Client: The target is a bacterial Clan AA aspartic protease, possibly just one domain of it: MGHIFANIELSNPRKPELRPLAVTALADTGALMLCLPEDIALQLDLQTESLREVTVADGRSMTVPYVGPVKASFENRMCFVGTLLMGDEVLLGAVPMQDMDLQLSPGHQRVTVNPNSPNIPHARVKKNINQHSE

The starting minibinder is: DDDDKERELWREFRESFRKYVERFFELADKYLEAREKGGSVSKILEEFEFRFYDISFLFDFLESLADKFDPEEVEIFEREFTQANDIFVLINQ

Predicted complex (target, then binder):
């Protein structure tokens, strides 16, 4: 499968006076989170919240900053997510894609919005957990 | 004009926070199902951890701006965060 890119907008919701940043992100559902190069995080004035251990593609573990929140937007969708500071390009992982209801269209080599997602009843999940039947 | 941008940011924040809570409960359901069947839960727990960090970010952001929300709305967010925290603690026992 070839590389699929999306033009997204990033901003720091804690600093709304800063201009949003338009970037081209690599859509990579093999990655879980949004990943940003350090220079992008600096432009957004993001602060490190914590350090997280991640496993990279070659199987090594490494410790990277986890920063945020970042507001990410694609077309008429947006999400607020934390991000990992790593790599040389913006990676749009599975979490931000799910939160924005985005999907990969390999045949058209682009990211598209999935028009509908149902809400899941809050009370049903809480009941399952509290019962502890197993 | 600046008031309009702030109001839109709060609307987007509320929408995003509710989606995160919904996703949290979906993951809790998947975790319980996988545990009951004796299946692997490691990928589910990894996503749970990052999702909990995200929801904690959003709640901290809300608290920093709590005076800009209706007190009743803040109480709803606090209750939802408490539910998410309880699930996270339960899952990690």
């Amino acid at each position: 499968m070839g590389h699929i890119f999306a033009n997204i907008e990033l901003s720091n919701p804690r600093k709304p006076e800063l201009r949003p940043l338009a970037v081209t992100a690599l859509a990579d559902t093999g990655a879980l989170m949004l990943c940003l190069p350090e220079d992008i995080a600096l432009q957004l004035d993001l602060q490190t919240e914590s350090l997280r251990e991640v496993t990279v593609a070659d199987g090594r573990s490494m410790t990277v900053p986890y920063v945020g929140p970042v507001k990410a937007s694609f077309e008429n969708r947006m999400c607020f997510v934390g991000t990992l500071l790593m790599g040389d390009e913006v990676l749009l992982g599975a979490v931000p894609m799910q939160d924005m209801d985005l999907q990969l269209s390999p045949g058209h080599q682009r990211v598209t919005v999935n028009p509908n997602s149902p809400n899941i009843p809050h009370a049903r999940v809480k009941k399952n957990i509290n019962q502890h039947s197993e | 004009d600046d008031d309009d941008k702030e109001r839109e940011l709060w609307r987007e924040f509320r929408e995003s926070f509710r989606k995160y809570v919904e996703r949290f409960f979906e993951l809790a359901d998947k975790y319980l199902e996988a545990r009951e069947k004796g299946g692997s839960v490691s990928k589910i727990l990894e996503e749970f951890e990052f999702r909990f960090y995200d929801i904690s970010f959003l709640f901290d952001f809300l608290e920093s701006l709590a005076d800009k929300f209706d007190p009743e709305e803040v109480e709803i967010f606090e209750r939802e965060f408490t539910q998410a925290n309880d699930i996270f603690v339960l899952i990690n026992q």

Consultant: Every structure here is computed rather than measured, and so is every gain, loss or lack of change in binding.

Client: What happens with E47D+L58Y?

Consultant: This mutant is expected to be a weaker binder. In the starting design, E47 and L58 of the binder's second helix rest against target L32 and F80, respectively. Aspartate shortens one side chain and tyrosine enlarges the other, but the mutant has no reliable modelled pose, so its contacts cannot show which matters.

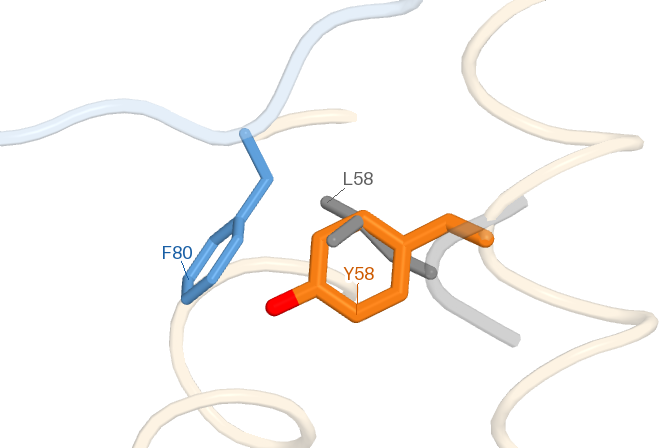
L58Y near target F80, with the old side chain gray, the new one orange and target residues blue. These views use one predicted model apiece and draw its polar contacts as dashes; the text counts only contacts that most of the models share.

Client: How about S16A+E47M?

Consultant: Binding is expected to stay about the same. Alanine in the first helix still touches target F80 but cannot make serine's hydrogen bond to its backbone. Methionine keeps the contact with target L32 and also reaches V95 as the pose shifts. A lost polar bond and an added nonpolar contact may offset each other. The starting design stays the current lead.

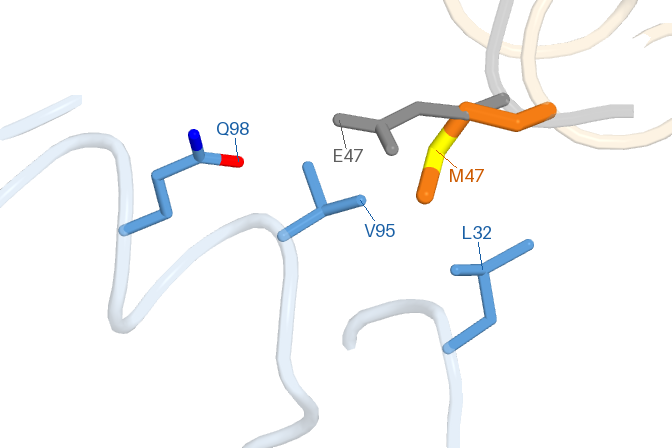
E47M with target L32, V95 and Q98.

Client: And E12W+F57S?

Consultant: That pair is expected to hurt. Binder E12 forms a salt bridge with target K71 and touches M78 and F80, while F57 lies across target E49, Y66 through P69, and G82. Tryptophan removes the charge, and serine offers far less surface than the ring. Either could matter, but the mutant's placement is too uncertain to assign contacts.

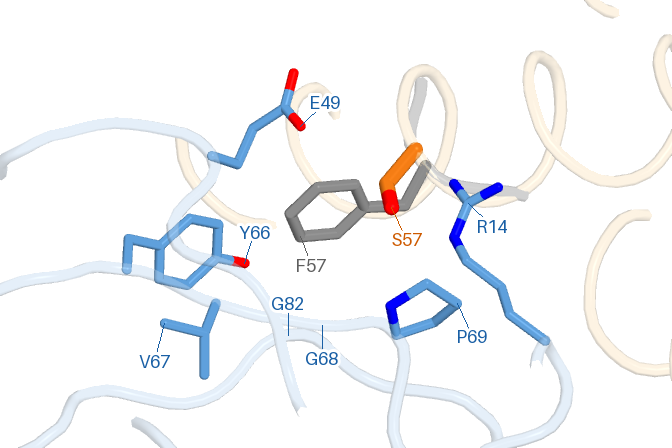
F57S laid onto the earlier design's pose, with target E49, Y66, V67, G68, P69 and G82.

Client: What does D54K+L90Y do?

Consultant: It is expected to weaken binding. Binder D54 hydrogen-bonds to target Y66 and the G82 backbone, and touches V81. Lysine instead reaches the F80 backbone and pairs with D99, in a different pose. Position 90, in the third helix, makes no lasting contact either way. The short acid probably suits this site better, though it is not changed alone.

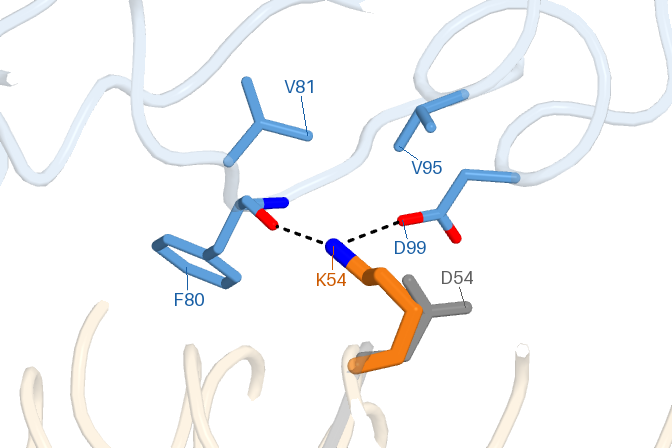
D54K, with the old binder laid onto the new pose, near target F80, V81, V95 and D99.

Client: What about K30E+F57L?

Consultant: This is expected to be a much stronger binder, and it becomes the current lead. Leucine keeps target E49, Y66, G68 and P69 while giving up V67 and G82. Elsewhere, binder K19 and Y53 gain hydrogen bonds involving target D99 and Y66, and binder Y20 meets V81. A smaller hydrophobic residue may let the helices settle better. Position 30 has no steady contact, but its charge reversal could also contribute.

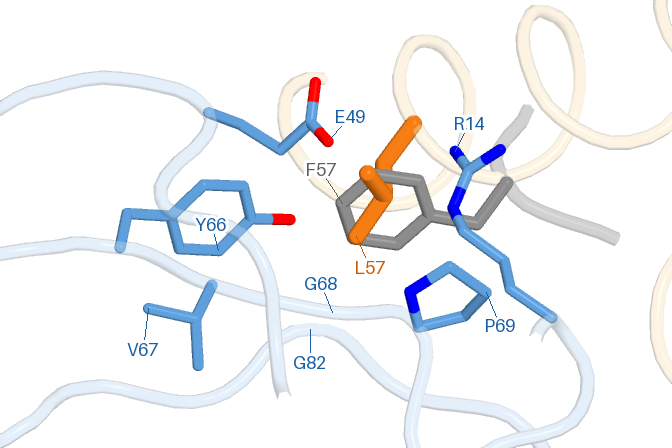
F57L with target E49, Y66, V67, G68, P69 and G82.

Client: On that background, what does F50Y+Y53R give?

Consultant: No real change is expected, so the current lead stays. Tyrosine at 50 holds target L32 and M33 but loses V54 and L84. Arginine at 53 keeps the backbone hydrogen bond with target Y66, stops packing against it, and puts a positive charge near target R52. Those look like costs, and the contacts do not explain the tolerance.

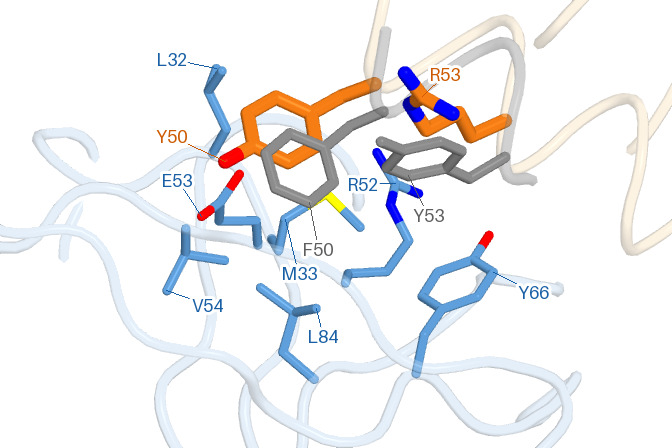
F50Y and Y53R with target L32, M33, R52, V54, Y66 and L84.

Client: And E12D alone?

Consultant: Its effect is expected to be neutral, and it is not kept. The shorter acid still forms the salt bridge with target K71 and touches M78 and F80, so this position apparently does not need glutamate's extra length.

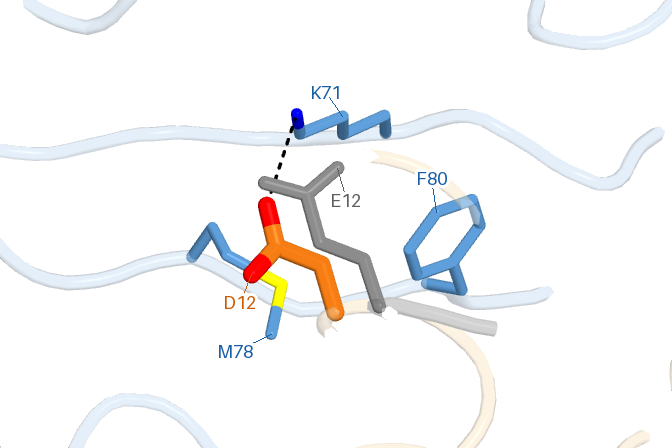
E12D with target K71, M78 and F80.

Client: How does L58Y+S64P fare?

Consultant: It is expected to hurt badly. Tyrosine keeps leucine's contact with target F80 and adds a hydrogen bond to its backbone, but binder Y53 and D54 lose backbone hydrogen bonds with target Y66, and binder Y20 leaves V81. Position 64 loses a faint contact with target R14. The larger ring may displace the second helix, or proline may distort it.

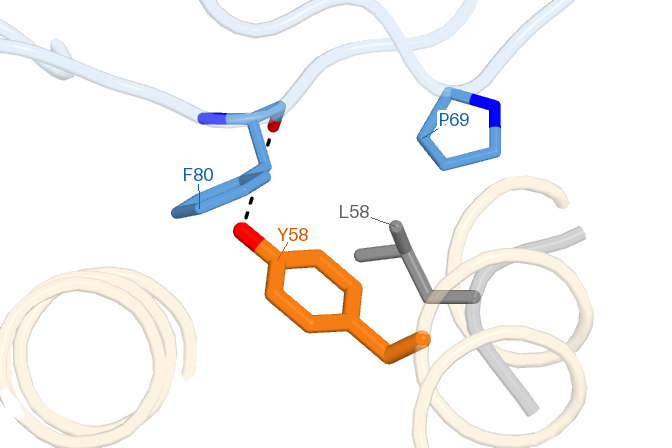
L58Y with target P69 and F80.

Client: What about R23P?

Consultant: A weaker binder is expected. Arginine in the first helix only grazes target Q98, and proline only grazes D99. Binder Y20 actually gains contacts with target F80, and binder E22 with A123, so the contacts do not account for the decline. Losing a helix-friendly, positively charged residue may be the cost.

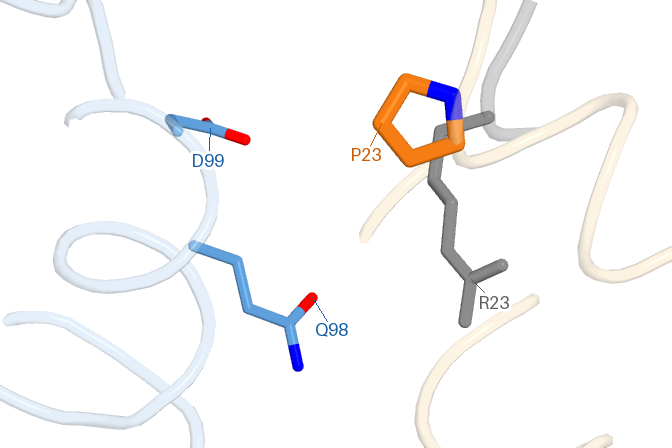
R23P with target Q98 and D99.

Client: And L9F+F61E?

Consultant: Together they are expected to hurt. Phenylalanine at 9 keeps target F80 and adds P13. Glutamate at 61 gives up P13, keeps R14 and P69, and forms a salt bridge with R14. The hydrogen bond to the target F80 backbone passes from binder S16 to Y20. Charge may be unwelcome beside P69, or the ring at 9 may be too large.

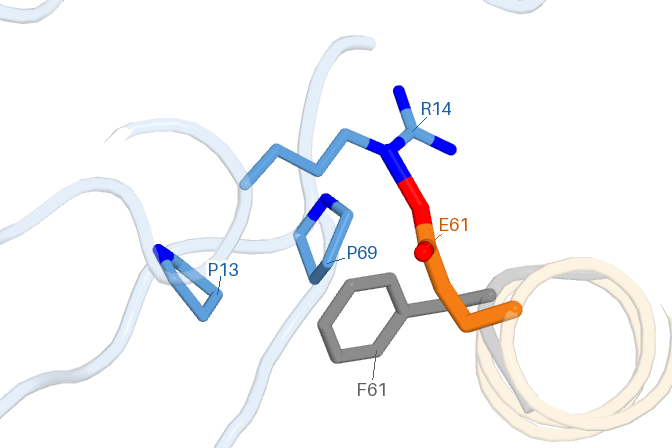
F61E with target P13, R14 and P69.

Client: What does F61V do?

Consultant: It is expected to help, and it joins the current lead. Valine keeps target R14 and P69, while binder F13 takes over the contact with P13. Binder Y20 moves from target V81 to F80, replacing S16 as the backbone's hydrogen-bond partner, and binder Y53 loses its bond with Y66. Since this mutation stands alone, a compact nonpolar residue seems to fit here better than the ring.

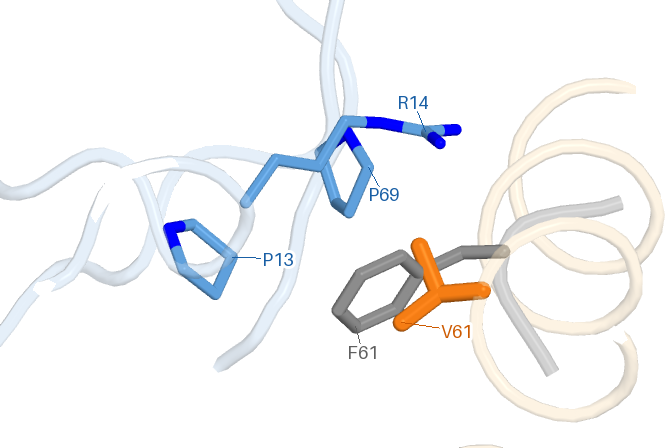
F61V with target P13, R14 and P69.

Client: How about L9V+R51Y?

Consultant: Expect a far weaker binder. Valine at 9 no longer reaches target F80. Tyrosine at 51 still touches target V95 but loses arginine's hydrogen bond to Q98 and salt bridge with D99, and binder E47 also leaves V95. Losing that polar anchor is a plausible cause, though the shorter residue at 9 may share the blame.

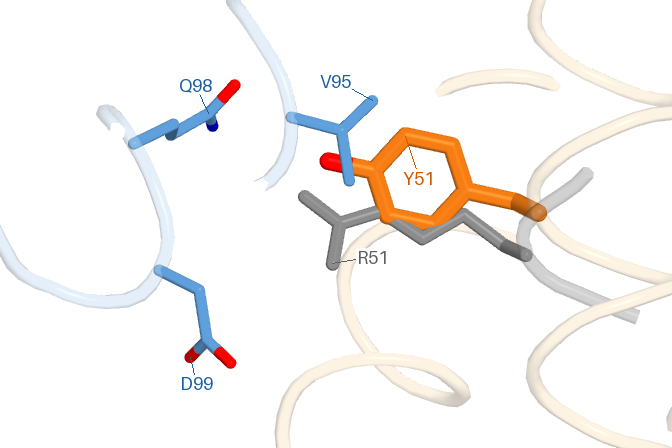
R51Y with target V95, Q98 and D99.

Client: And E75P?

Consultant: It is expected to make little difference and is not carried forward. Neither residue at this third-helix position has a lasting contact with the target. Binder Y20 and L58 stop packing against target F80 and P69, respectively, with no evident cost.

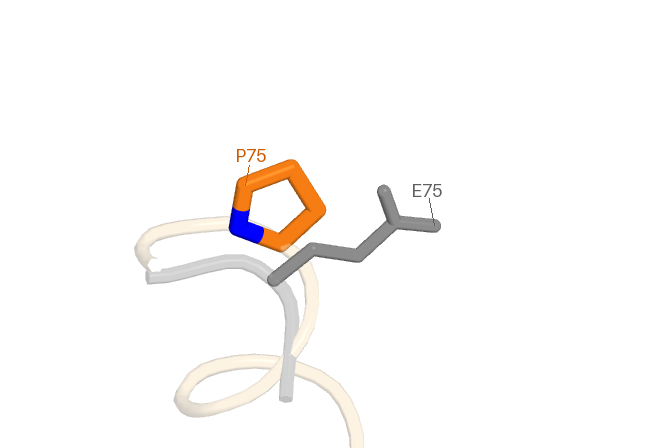
E75P, with no target residue close enough to draw.

Client: What happens with K19E+E47D?

Consultant: Binding is expected to be much weaker. Binder E47 rests on target L32 and V95, whereas aspartate barely reaches V95. Binder F50 also loses target L84, and R51 loses V95. Position 19 goes from no steady contact to brushing target R124. Since the mutant with methionine at 47 holds its ground and both with aspartate decline, length may matter more than charge there, though each includes a second mutation.

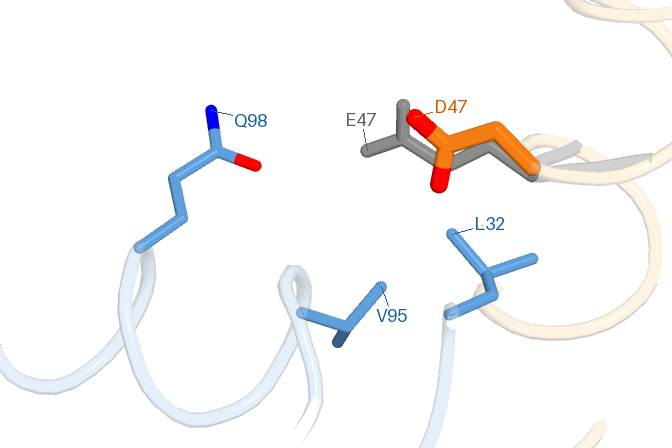
E47D with target L32, V95 and Q98.

Client: What about D2F+S42K?

Consultant: This mutant is expected to be a stronger binder, and both mutations enter the current lead. Neither position 2, in the N-terminal loop, nor 42, in the second helix, steadily touches the target before or after. Binder W10 gains target P13, while E12 and L58 lose F80. These contacts do not clearly explain the gain, which may be indirect.

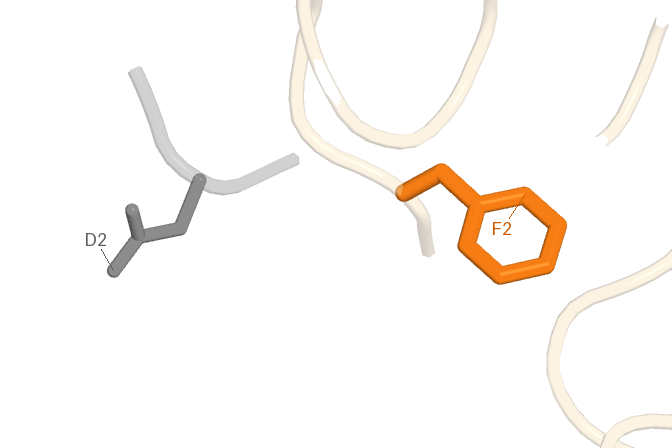
D2F, with the old binder laid onto the new pose and no target residue close enough to draw.

Client: And E15S+R23A?

Consultant: They are expected to hurt. Position 15 has no steady contact either way, and alanine at 23 drops a faint one with target Q98. Binder S16 and L58 gain target F80 and L57 gains P69, but binder W10 loses P13 and Y20 loses its hydrogen bond to D99. Both replacements of R23 accompany a decline, so arginine may help indirectly.

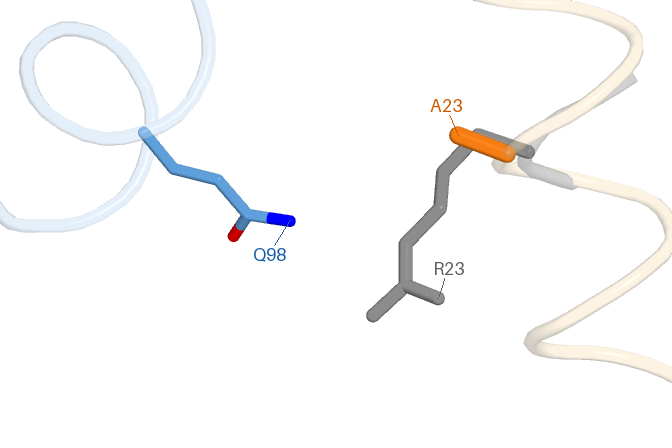
R23A with target Q98.

Client: How does R11E+K43R do?

Consultant: The pair is expected to weaken binding. One mutation reverses a charge in the first helix, and the other conserves a charge in the second, with no lasting target contact at either site. Binder S16 gains a contact with target F80, which leaves the decline unexplained.

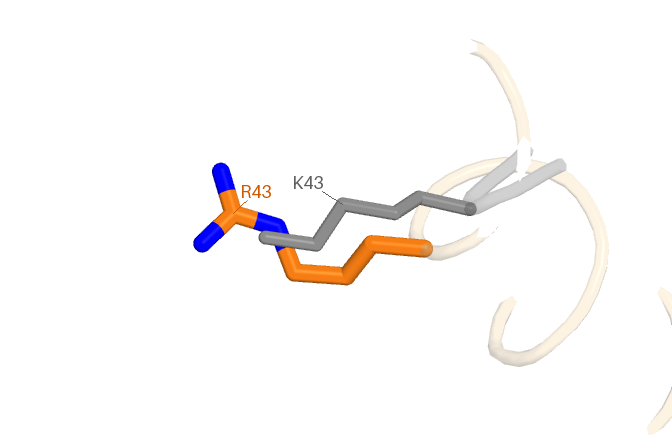
K43R, with no target residue close enough to draw.

Client: And E12N?

Consultant: Binding is expected to be essentially unchanged, so the current lead stands. By now binder E12 touches only target M78, without the K71 salt bridge, and asparagine does the same. The charge appears dispensable in this background.

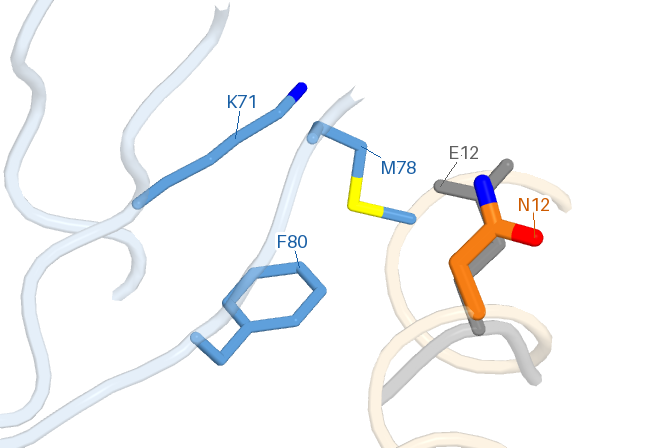
E12N with target K71, M78 and F80.

Client: Which design comes out best overall?

Consultant: The one carrying D2F+K30E+S42K+F57L+F61V. It has a confidently modelled interface and is expected to be a much stronger binder than the start. Its sequence is: DFDDKERELWREFRESFRKYVERFFELADEYLEAREKGGSVKKILEEFEFRFYDISLLFDVLESLADKFDPEEVEIFEREFTQANDIFVLINQ

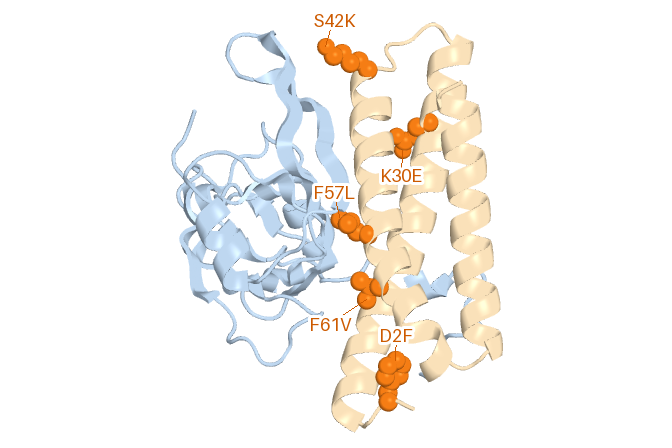
The whole final complex, with the target pale blue, the binder pale orange and side chains that differ from the start as orange spheres.

Client: So what does this target want from a binder?

Consultant: The predictions favor a second helix that combines nonpolar packing with two polar anchors. Binder F50 covers target L32, M33, Y66 and L84, beside a long side chain at 47 reaching L32 and V95. R51 engages target Q98 and D99, and D54 bonds to Y66 and the G82 backbone. Further along, modest hydrophobic residues are preferred: leucine at 57 against target Y66 and G68, leucine at 58 against P69, and valine at 61 against R14 and P69.

From the first helix, binder L9, F13 and Y20 gather around target F80, with Y20 also bonding to its backbone and to D99, while W10 meets P13. Position 12 accepts glutamate, aspartate or asparagine, and arginine is preferred at 23.

The predictions argue against proline at 23 and, less firmly because each comes with another mutation, aspartate at 47, tyrosine at 51 or 58, lysine at 54, serine at 57 and glutamate at 61. A new salt bridge or hydrogen bond does not assure a predicted gain if the surrounding fit changes.